Designing a minibinder against N5-carboxyaminoimidazole ribonucleotide mutase

The target is N5-carboxyaminoimidazole ribonucleotide mutase: MHTHQHPAVGIIMGSKSDLPIMEDAIKILKELGVNIEVSIVSAHRTPERMFDYAQNAASRGIKVIIAGAGGAAHLPGMVASITHLPVIGVPVKSSNSIDGWDSILSILQMPNGIPVATVALNAAKNAGLLAAQILATSNEQLAQNILNFKKELKEKIEHTAEEVENMKF

The starting binder is: MLSREEQLKALIAAYEEWKKYGDDFDIYYDAKTDLWYVKLAGADDGPVYILDDEQFERFLEVIKEDQ

Modelled complex:
Amino acid sequence: MHTHQHPAVGIIMGSKSDLPIMEDAIKILKELGVNIEVSIVSAHRTPERMFDYAQNAASRGIKVIIAGAGGAAHLPGMVASITHLPVIGVPVKSSNSIDGWDSILSILQMPNGIPVATVALNAAKNAGLLAAQILATSNEQLAQNILNFKKELKEKIEHTAEEVENMKF
Amino acid sequence: MLSREEQLKALIAAYEEWKKYGDDFDIYYDAKTDLWYVKLAGADDGPVYILDDEQFERFLEVIKEDQ
């Protein structure tokens, strides 16, 4: 029973081998103050678990699903075909992939009617940010946290530009 | 009653045994308490391990080294 847990974003991946990439989504959402559920859900090896996850995520409070997968990356599309929740797909370059092209195309080329919002190869941090942006449309504190993140990013870039200008080549 | 170190040690020991039969697990992060809840999948009634940030990062390193 999940009555004491109130996840807002569900992060799923097909294998624990995707975790080094997907960790970036976990970390940015934690930084922004978002409740997170993380699950290993193999579309090919545990299809009943995947189906159950996609059907029941909303009833646990999840508003957005981030799905990472590599190679024949069917997890994001299969989940998107079952749930009504928005799904953000993270193509992962895996050891069995063709430089990530198979991951990208497997997720990106969904048929009309079953969208997956796809980020760049290995771009799990942007998937986390996009999930937070979706939540922030109805959450003012999270919207402010995202604005603060963007301000800090701008300040970091401006500081780096000053350091490069001060270097004597 | 279990200390934070006992939670992490128990989780790692359980993970080492569990990974022989599967590699699925569930993690929950609660932003209000800044605590992580880890449950090894395949047992609805199995224990839930409660970790702080430092312990959770150490658990993640164990998983990544297992790659």

All structures here, and the effect of every replacement, are computed predictions rather than measurements.

The first mutant combines p.Asp24Tyr and p.Leu60Lys in the binder, and is computed to be negative for binding against the incumbent, the best design so far. In a binder loop, Asp24 forms a salt bridge with target Arg49; tyrosine still lies against target Ile40 and Arg49 but has no charge to offer. In the binder's second helix, Leu60 touches target Leu19 and Glu23, whereas lysine pairs with Glu23 and leaves Leu19. Either the lost salt bridge or the lost hydrophobic contact could be responsible. The starting design stays.

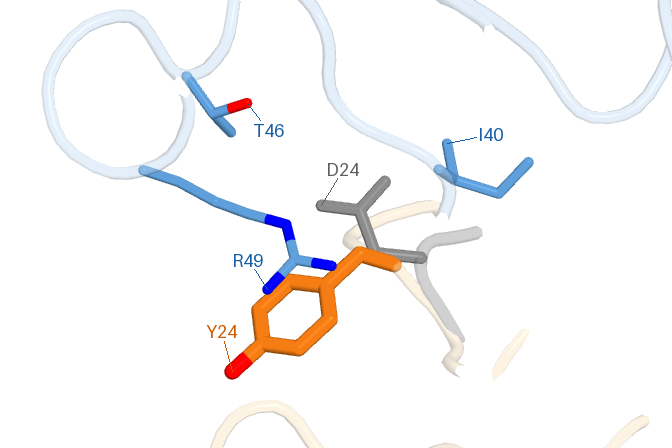
Binder p.Asp24Tyr near target Ile40, Thr46 and Arg49, with the old side chain gray, the new one orange and target residues blue. Each close-up shows one of several predicted models, with close polar atoms joined by dashes; only those that persist from model to model count as bonds in the text.

The predicted effect of p.Asp30Pro with p.Ala31Val is reduced target engagement. Binder position 30, at the end of the first strand, only grazes target Asn35 in either form. Valine in the following loop keeps alanine's backbone hydrogen bond to target Asn35 and extends its packing from Gly33 to Val34 and Asn35. However, binder Tyr28 loses target Gln5 and His6, so the stiffer, bulkier pair may disturb the strand. Neither replacement is kept.

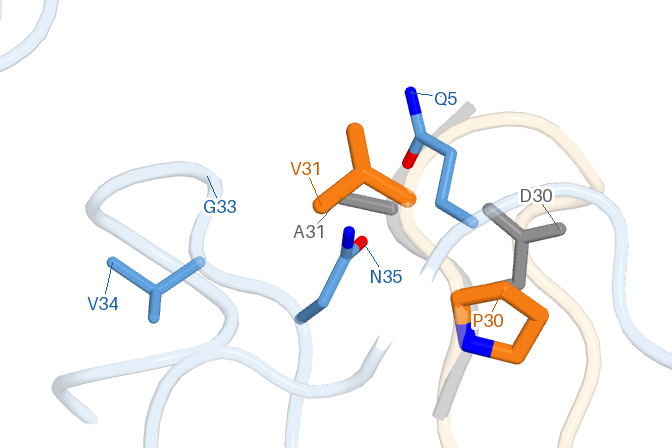
Binder p.Ala31Val and p.Asp30Pro with target Gln5, Gly33, Val34 and Asn35.

Carrying p.Asp26Arg and p.Lys39Arg, the design is predicted to be a stronger binder than the incumbent. In the first strand, binder Asp26 hydrogen-bonds to target Ser39 and pairs with Arg49. Arginine gives up both to lie against target Glu37, a suitable acidic neighbour, although the target's positive Arg49 and Arg60 are close. In the second strand, binder Lys39 has no steady partner, while arginine hydrogen-bonds to target His2. Binder Phe25 also loses its backbone bond to target Ile40, so the contacts do not clearly explain the gain. Both replacements enter the new incumbent.

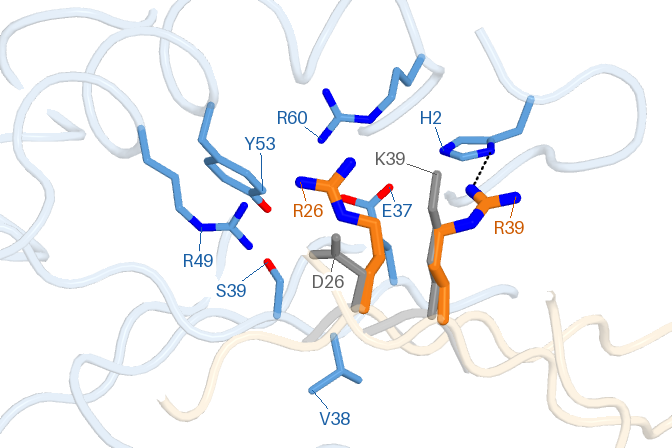
Binder p.Asp26Arg and p.Lys39Arg with target residues including His2, Glu37, Ser39, Arg49 and Arg60.

With p.Phe25Ile and p.Leu60Arg, the modelled grip on the target is about as tight as before. Isoleucine in the first strand rests on target Ile40, as phenylalanine does, and restores the backbone hydrogen bond. Binder Arg60 forms a salt bridge with target Glu23, but abandons Leu19 and approaches the like charge of Lys27. A gain and a loss may be cancelling. The incumbent is unchanged.

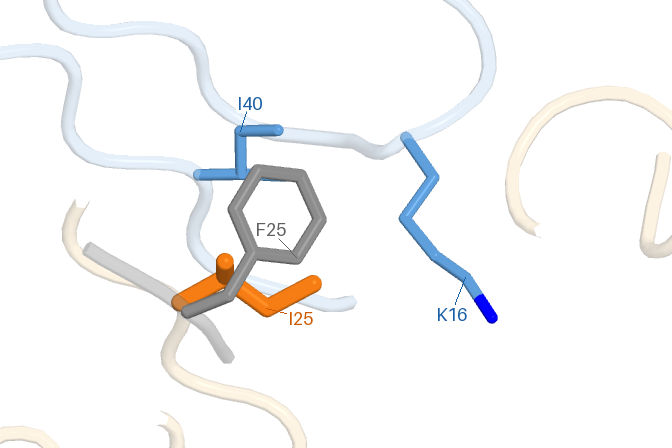
Binder p.Phe25Ile beside target Lys16 and Ile40.

When p.Phe25Ser and p.Lys64Asn are applied, binding is expected to weaken. The small serine makes a backbone hydrogen bond to target Ser39 but no longer covers Ile40. In the second helix, binder Lys64 lies on target Pro20 and pairs with Glu23, while asparagine manages only a hydrogen bond to Glu23. Both replacements trade packing for a polar contact, a plausible cost, and both are dropped.

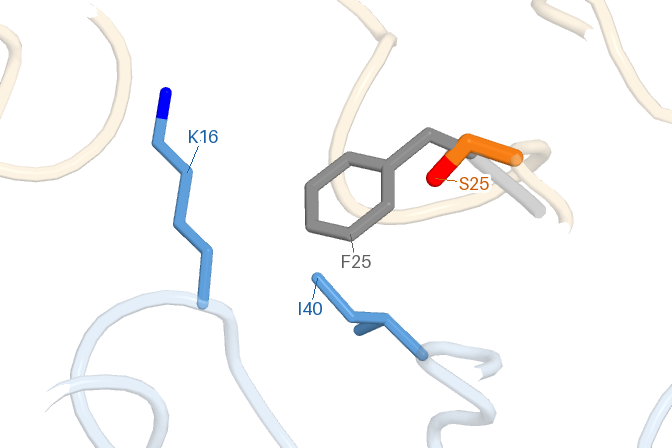
Binder p.Phe25Ser beside target Lys16 and Ile40.

Computed against the incumbent, p.Leu8Phe with p.Asp53Asn is flat for binding. Binder position 8, in the first helix, has no lasting target contact with either side chain. In the second helix, Asp53 forms a salt bridge with target Lys30, which neutral asparagine hardly touches. That bridge therefore seems dispensable, perhaps because binder Asp34 pairs with the same lysine. The mutant is not adopted.

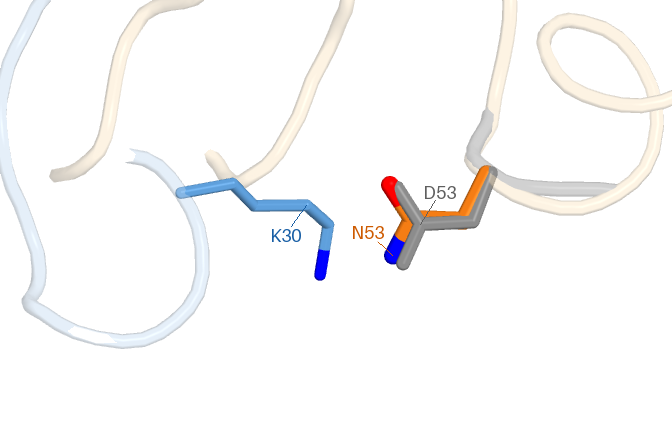
Binder p.Asp53Asn next to target Lys30.

For p.Ala31Gln with p.Trp36Glu, predicted engagement falls far below the incumbent's. Glutamine preserves the loop's contacts with target Gly33 and Asn35. In the second strand, binder Trp36 spreads its ring over target Ile26 and Lys30; glutamate substitutes a salt bridge to Lys30, and binder Asp34 loses its own. Hydrogen bonds to target His2 and His6 also disappear. Losing the broad ring is the likelier cause, though the pair does not isolate it.

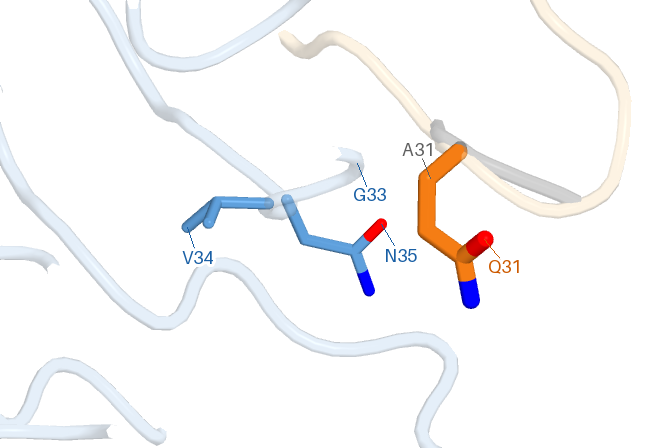
Binder p.Ala31Gln with target Gly33, Val34 and Asn35.

Bearing p.Tyr29Asp and p.Ala31His, the mutant is predicted to be a far weaker binder. In the first strand, binder Tyr29 packs against target Lys30 and Ile36 and bonds to the Ile36 backbone. Aspartate keeps that bond and touches target Asn35 and Ile36, but leaves Lys30. Histidine retains alanine's contacts, while binder Tyr28 shifts from target Gln5 and His6 to Glu37. A short, charged group is probably a poor substitute for a ring between an isoleucine and a lysine's hydrocarbon stem.

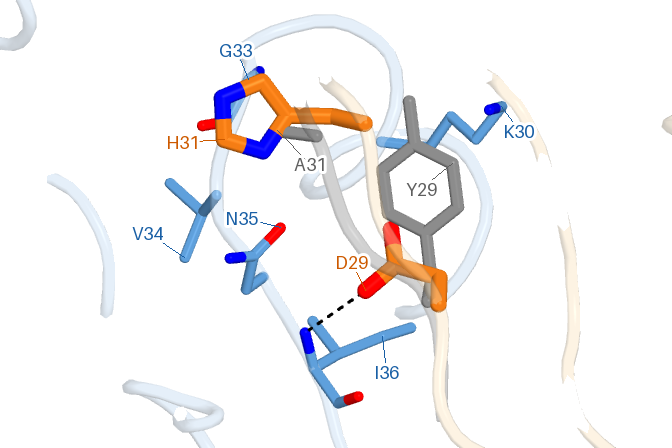
Binder p.Tyr29Asp and p.Ala31His with target Lys30 and Gly33 through Ile36.

The mutant with p.Ile27Leu and p.Asp66Leu has a looser computed grip than the incumbent. Binder Leu27, in the first strand, keeps isoleucine's packing and backbone bond with target Val38. Near the end of the second helix, Leu66 replaces a salt bridge to target Lys16 with a backbone hydrogen bond. New salt bridges form elsewhere to target Lys16 and Glu37, but binder Trp36 slips off target Lys30. These mixed changes point to no single cause.

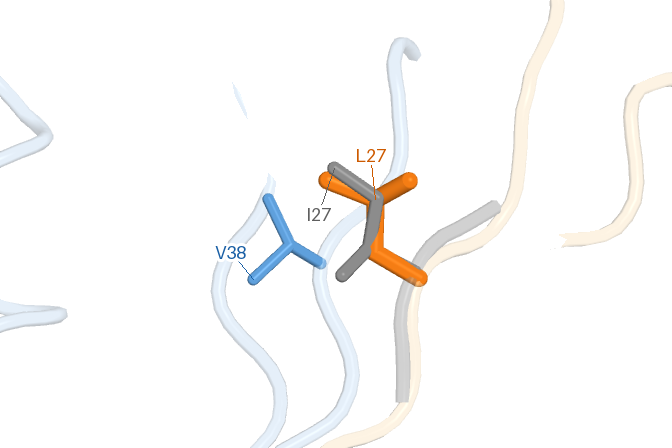
Binder p.Ile27Leu against target Val38.

Once p.Tyr28Ile and p.Trp36Tyr are introduced, the hold on the target is expected to weaken. Binder Tyr28 reaches from the first strand to target Gln5, His6 and Pro7, whereas isoleucine touches Glu37 instead. The smaller ring at binder position 36 keeps target Lys30 but misses Ile26, and binder Asp66 loses its bridge to target Lys16. Reduced aromatic coverage may outweigh the bonds gained to target Ile40 and Glu37.

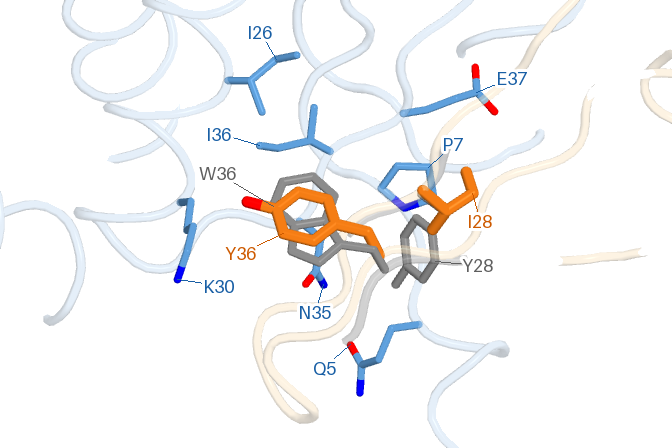
Binder p.Tyr28Ile and p.Trp36Tyr with target residues including Gln5, Pro7, Ile26, Lys30 and Glu37.

The combination of p.Tyr29Gln and p.Glu57Gln is computed to be strongly negative for binding. The binder cannot be placed reliably, so its new contacts are unknown. In the incumbent, Glu57 of the second helix sits near the like charge of target Glu23, and neutralizing it would seem harmless. Suspicion therefore falls on removing the binder's Tyr29 ring from target Lys30 and Ile36.

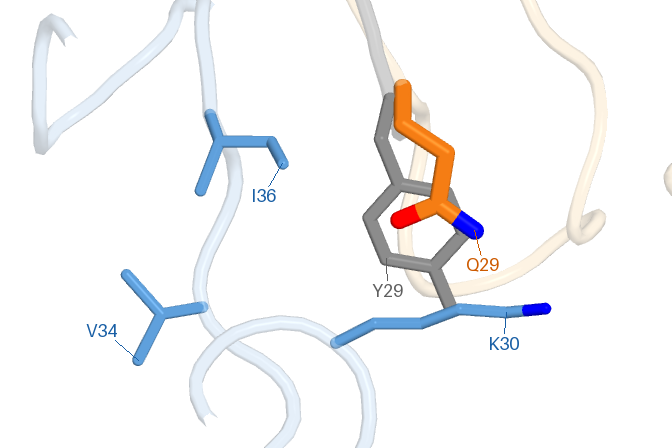
Binder p.Tyr29Gln with target Lys30, Val34 and Ile36.

The modelled effect of p.Phe25Arg with p.Asp53Asn is greatly reduced engagement, and no dependable arrangement of the complex emerges. Since p.Asp53Asn is tolerated alongside p.Leu8Phe, the arginine is the likelier culprit. It puts a charge where binder Phe25 meets the hydrophobic target Ile40, a reading consistent with the serine mutant at this position.

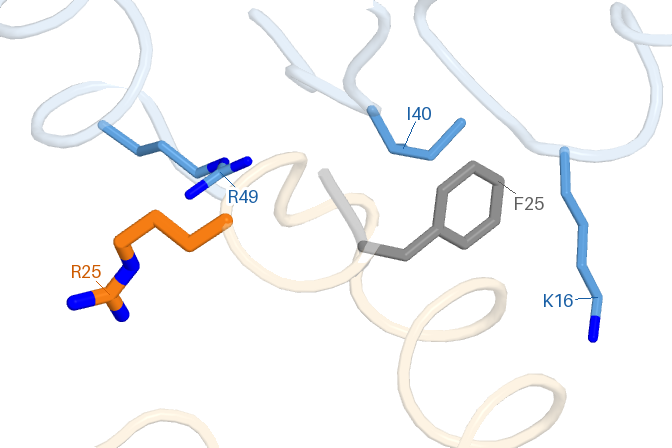
Binder p.Phe25Arg, laid onto the earlier design's pose, with target Lys16, Ile40 and Arg49.

Carrying p.Asp24Trp and p.Ala31Ser, the design is predicted to bind more weakly than the incumbent. Binder Asp24 only brushes target Ile40 in the incumbent, while tryptophan reaches Thr46 and Arg49. Serine keeps alanine's contacts and adds hydrogen bonds to target Gly33 and Asn35. Yet binder Tyr28 releases target His6, and binder Arg39 releases target His2. Local additions may come at a price elsewhere.

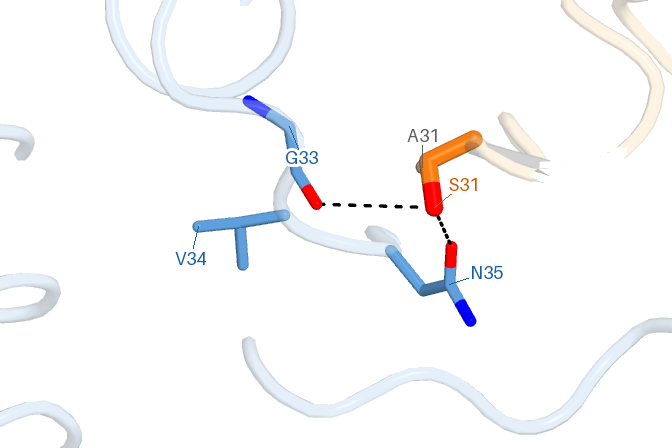
Binder p.Ala31Ser with target Gly33, Val34 and Asn35.

With p.Ile27Tyr and p.Tyr28Asn, the predicted grip is far looser than before. Binder Tyr27 keeps the contacts with target Val38 and adds Ile26, but binder Asn28 leaves the target's Gln5 to Pro7 loop for Glu37. In the second helix, Ile63 loses target Leu19 and Lys64 loses target Pro20. The larger residue at binder position 27 may nudge that helix away, compounding the loss at the loop.

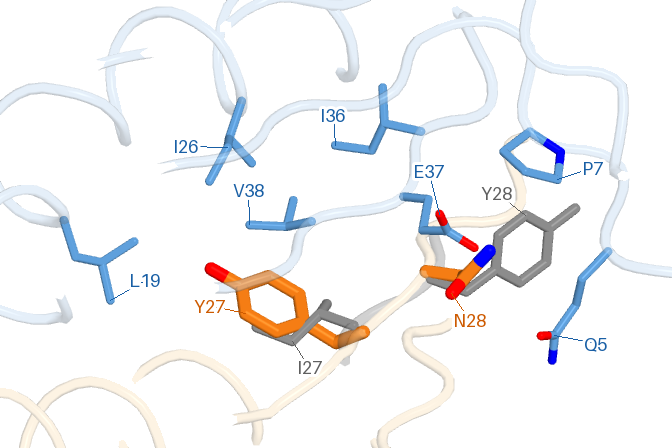
Binder p.Tyr28Asn and p.Ile27Tyr with target residues including Gln5, Pro7, Leu19, Ile26, Glu37 and Val38.

When p.Ile27His and p.Tyr28Phe are applied, binding is expected to weaken sharply. Histidine still packs and bonds with target Val38. Phenylalanine stays on target Gln5, His6 and Pro7 and touches Asn35, but lacks tyrosine's hydroxyl and loses the bond to the His6 backbone. That loss, or a polar ring against valine, may matter, although the contacts hardly explain so large a drop.

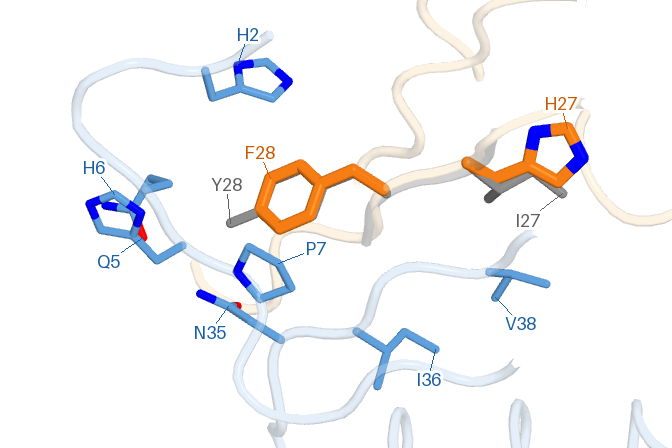
Binder p.Tyr28Phe and p.Ile27His with target residues including Gln5, His6, Pro7, Asn35 and Val38.

Set against the incumbent, p.Tyr29Gln with p.Arg39Asn computes as strongly negative for binding. The mutant removes the ring lying on target Lys30 and Ile36 and the arginine bonded to target His2, and its position on the target is uncertain. Glutamine at binder position 29 now gives this result with two different partners, which strengthens the inference that the tyrosine is an anchor.

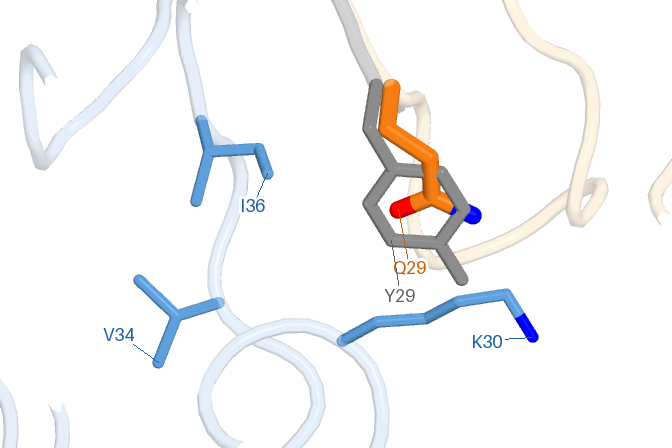
Binder p.Tyr29Gln near target Lys30, Val34 and Ile36.

For p.Tyr15Gln with p.Arg26Trp, predicted engagement is reduced. Binder Tyr15 hydrogen-bonds from the first helix to target Lys16, which the shorter glutamine scarcely reaches. Tryptophan at binder position 26 touches target Gln5 and hydrogen-bonds to Glu37, but lacks arginine's complementary charge. The bond to target His2 goes too. Either replacement could account for the decline, and the incumbent still carries only p.Asp26Arg and p.Lys39Arg.

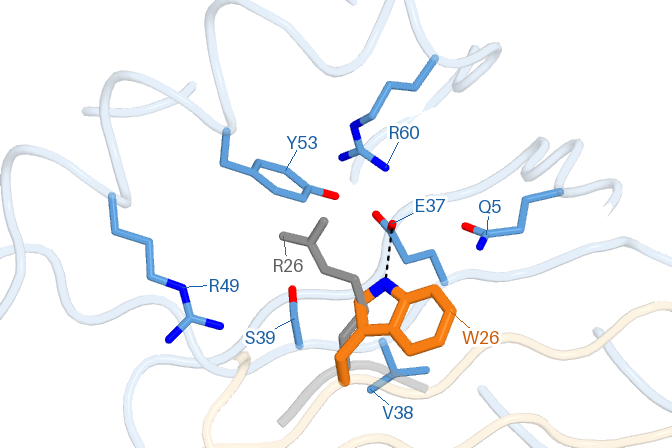
Binder p.Arg26Trp with target residues including Gln5, Glu37, Arg49 and Arg60.

Bearing p.Arg4Thr and p.Phe25Ile, the mutant is predicted to be a stronger binder than the incumbent. Binder position 4, in the first helix, has no steady target contact before or after. Isoleucine, whose branched side chain suits a strand, again keeps the packing on target Ile40 and restores the backbone bond. Nearby, binder Gly22 bonds to target Ser42, and binder Asp23 and Arg26 form salt bridges with target Arg49 and Glu37 respectively, though the bond to target His2 is lost. Better strand pairing is a plausible reason, perhaps masked earlier by p.Leu60Arg, but a contribution from p.Arg4Thr cannot be excluded. Both replacements are kept.

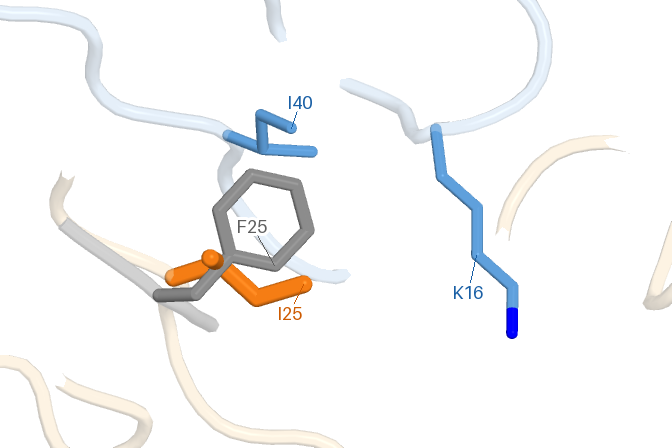
Binder p.Phe25Ile with target Lys16 and Ile40.

The best design overall carries p.Arg4Thr, p.Phe25Ile, p.Asp26Arg and p.Lys39Arg. Its interface is confidently modelled, and it is predicted to bind far better than the start. Its sequence is: MLSTEEQLKALIAAYEEWKKYGDDIRIYYDAKTDLWYVRLAGADDGPVYILDDEQFERFLEVIKEDQ

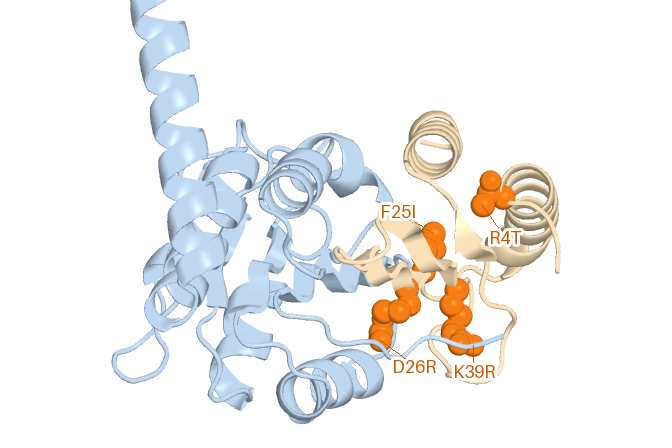
The whole final complex, with the target pale blue, the binder pale orange and side chains that differ from the start as orange spheres.

For this target, the predictions favor a binder strand whose positions 25, 27 and 29 pair backbone to backbone with target Ile40, Val38 and Ile36 and cover them with nonpolar surface. Isoleucine suits positions 25 and 27, and tyrosine suits 29. Between them, binder Arg26 complements target Glu37, and binder Tyr28 offers a ring and a hydrogen bond to the target's Gln5 to Pro7 loop. Around this strand, the favored design lays Trp36 over target Ile26 and Lys30, sets the hydrophobic Leu60 and Ile63 on target Leu19, and pairs Lys64 and Asp66 with target Glu23 and Lys16.

The predictions disfavor polar or charged substitutes at binder positions 25 and 29, rings at 27, and smaller side chains at 28 and 36. No mutant that enlarges binder Ala31 helps, nor does any that trades hydrophobic packing for a salt bridge at the same position. Because every mutant changes two residues, these preferences remain inferences, best supported where different pairs agree, as they do for binder Tyr29.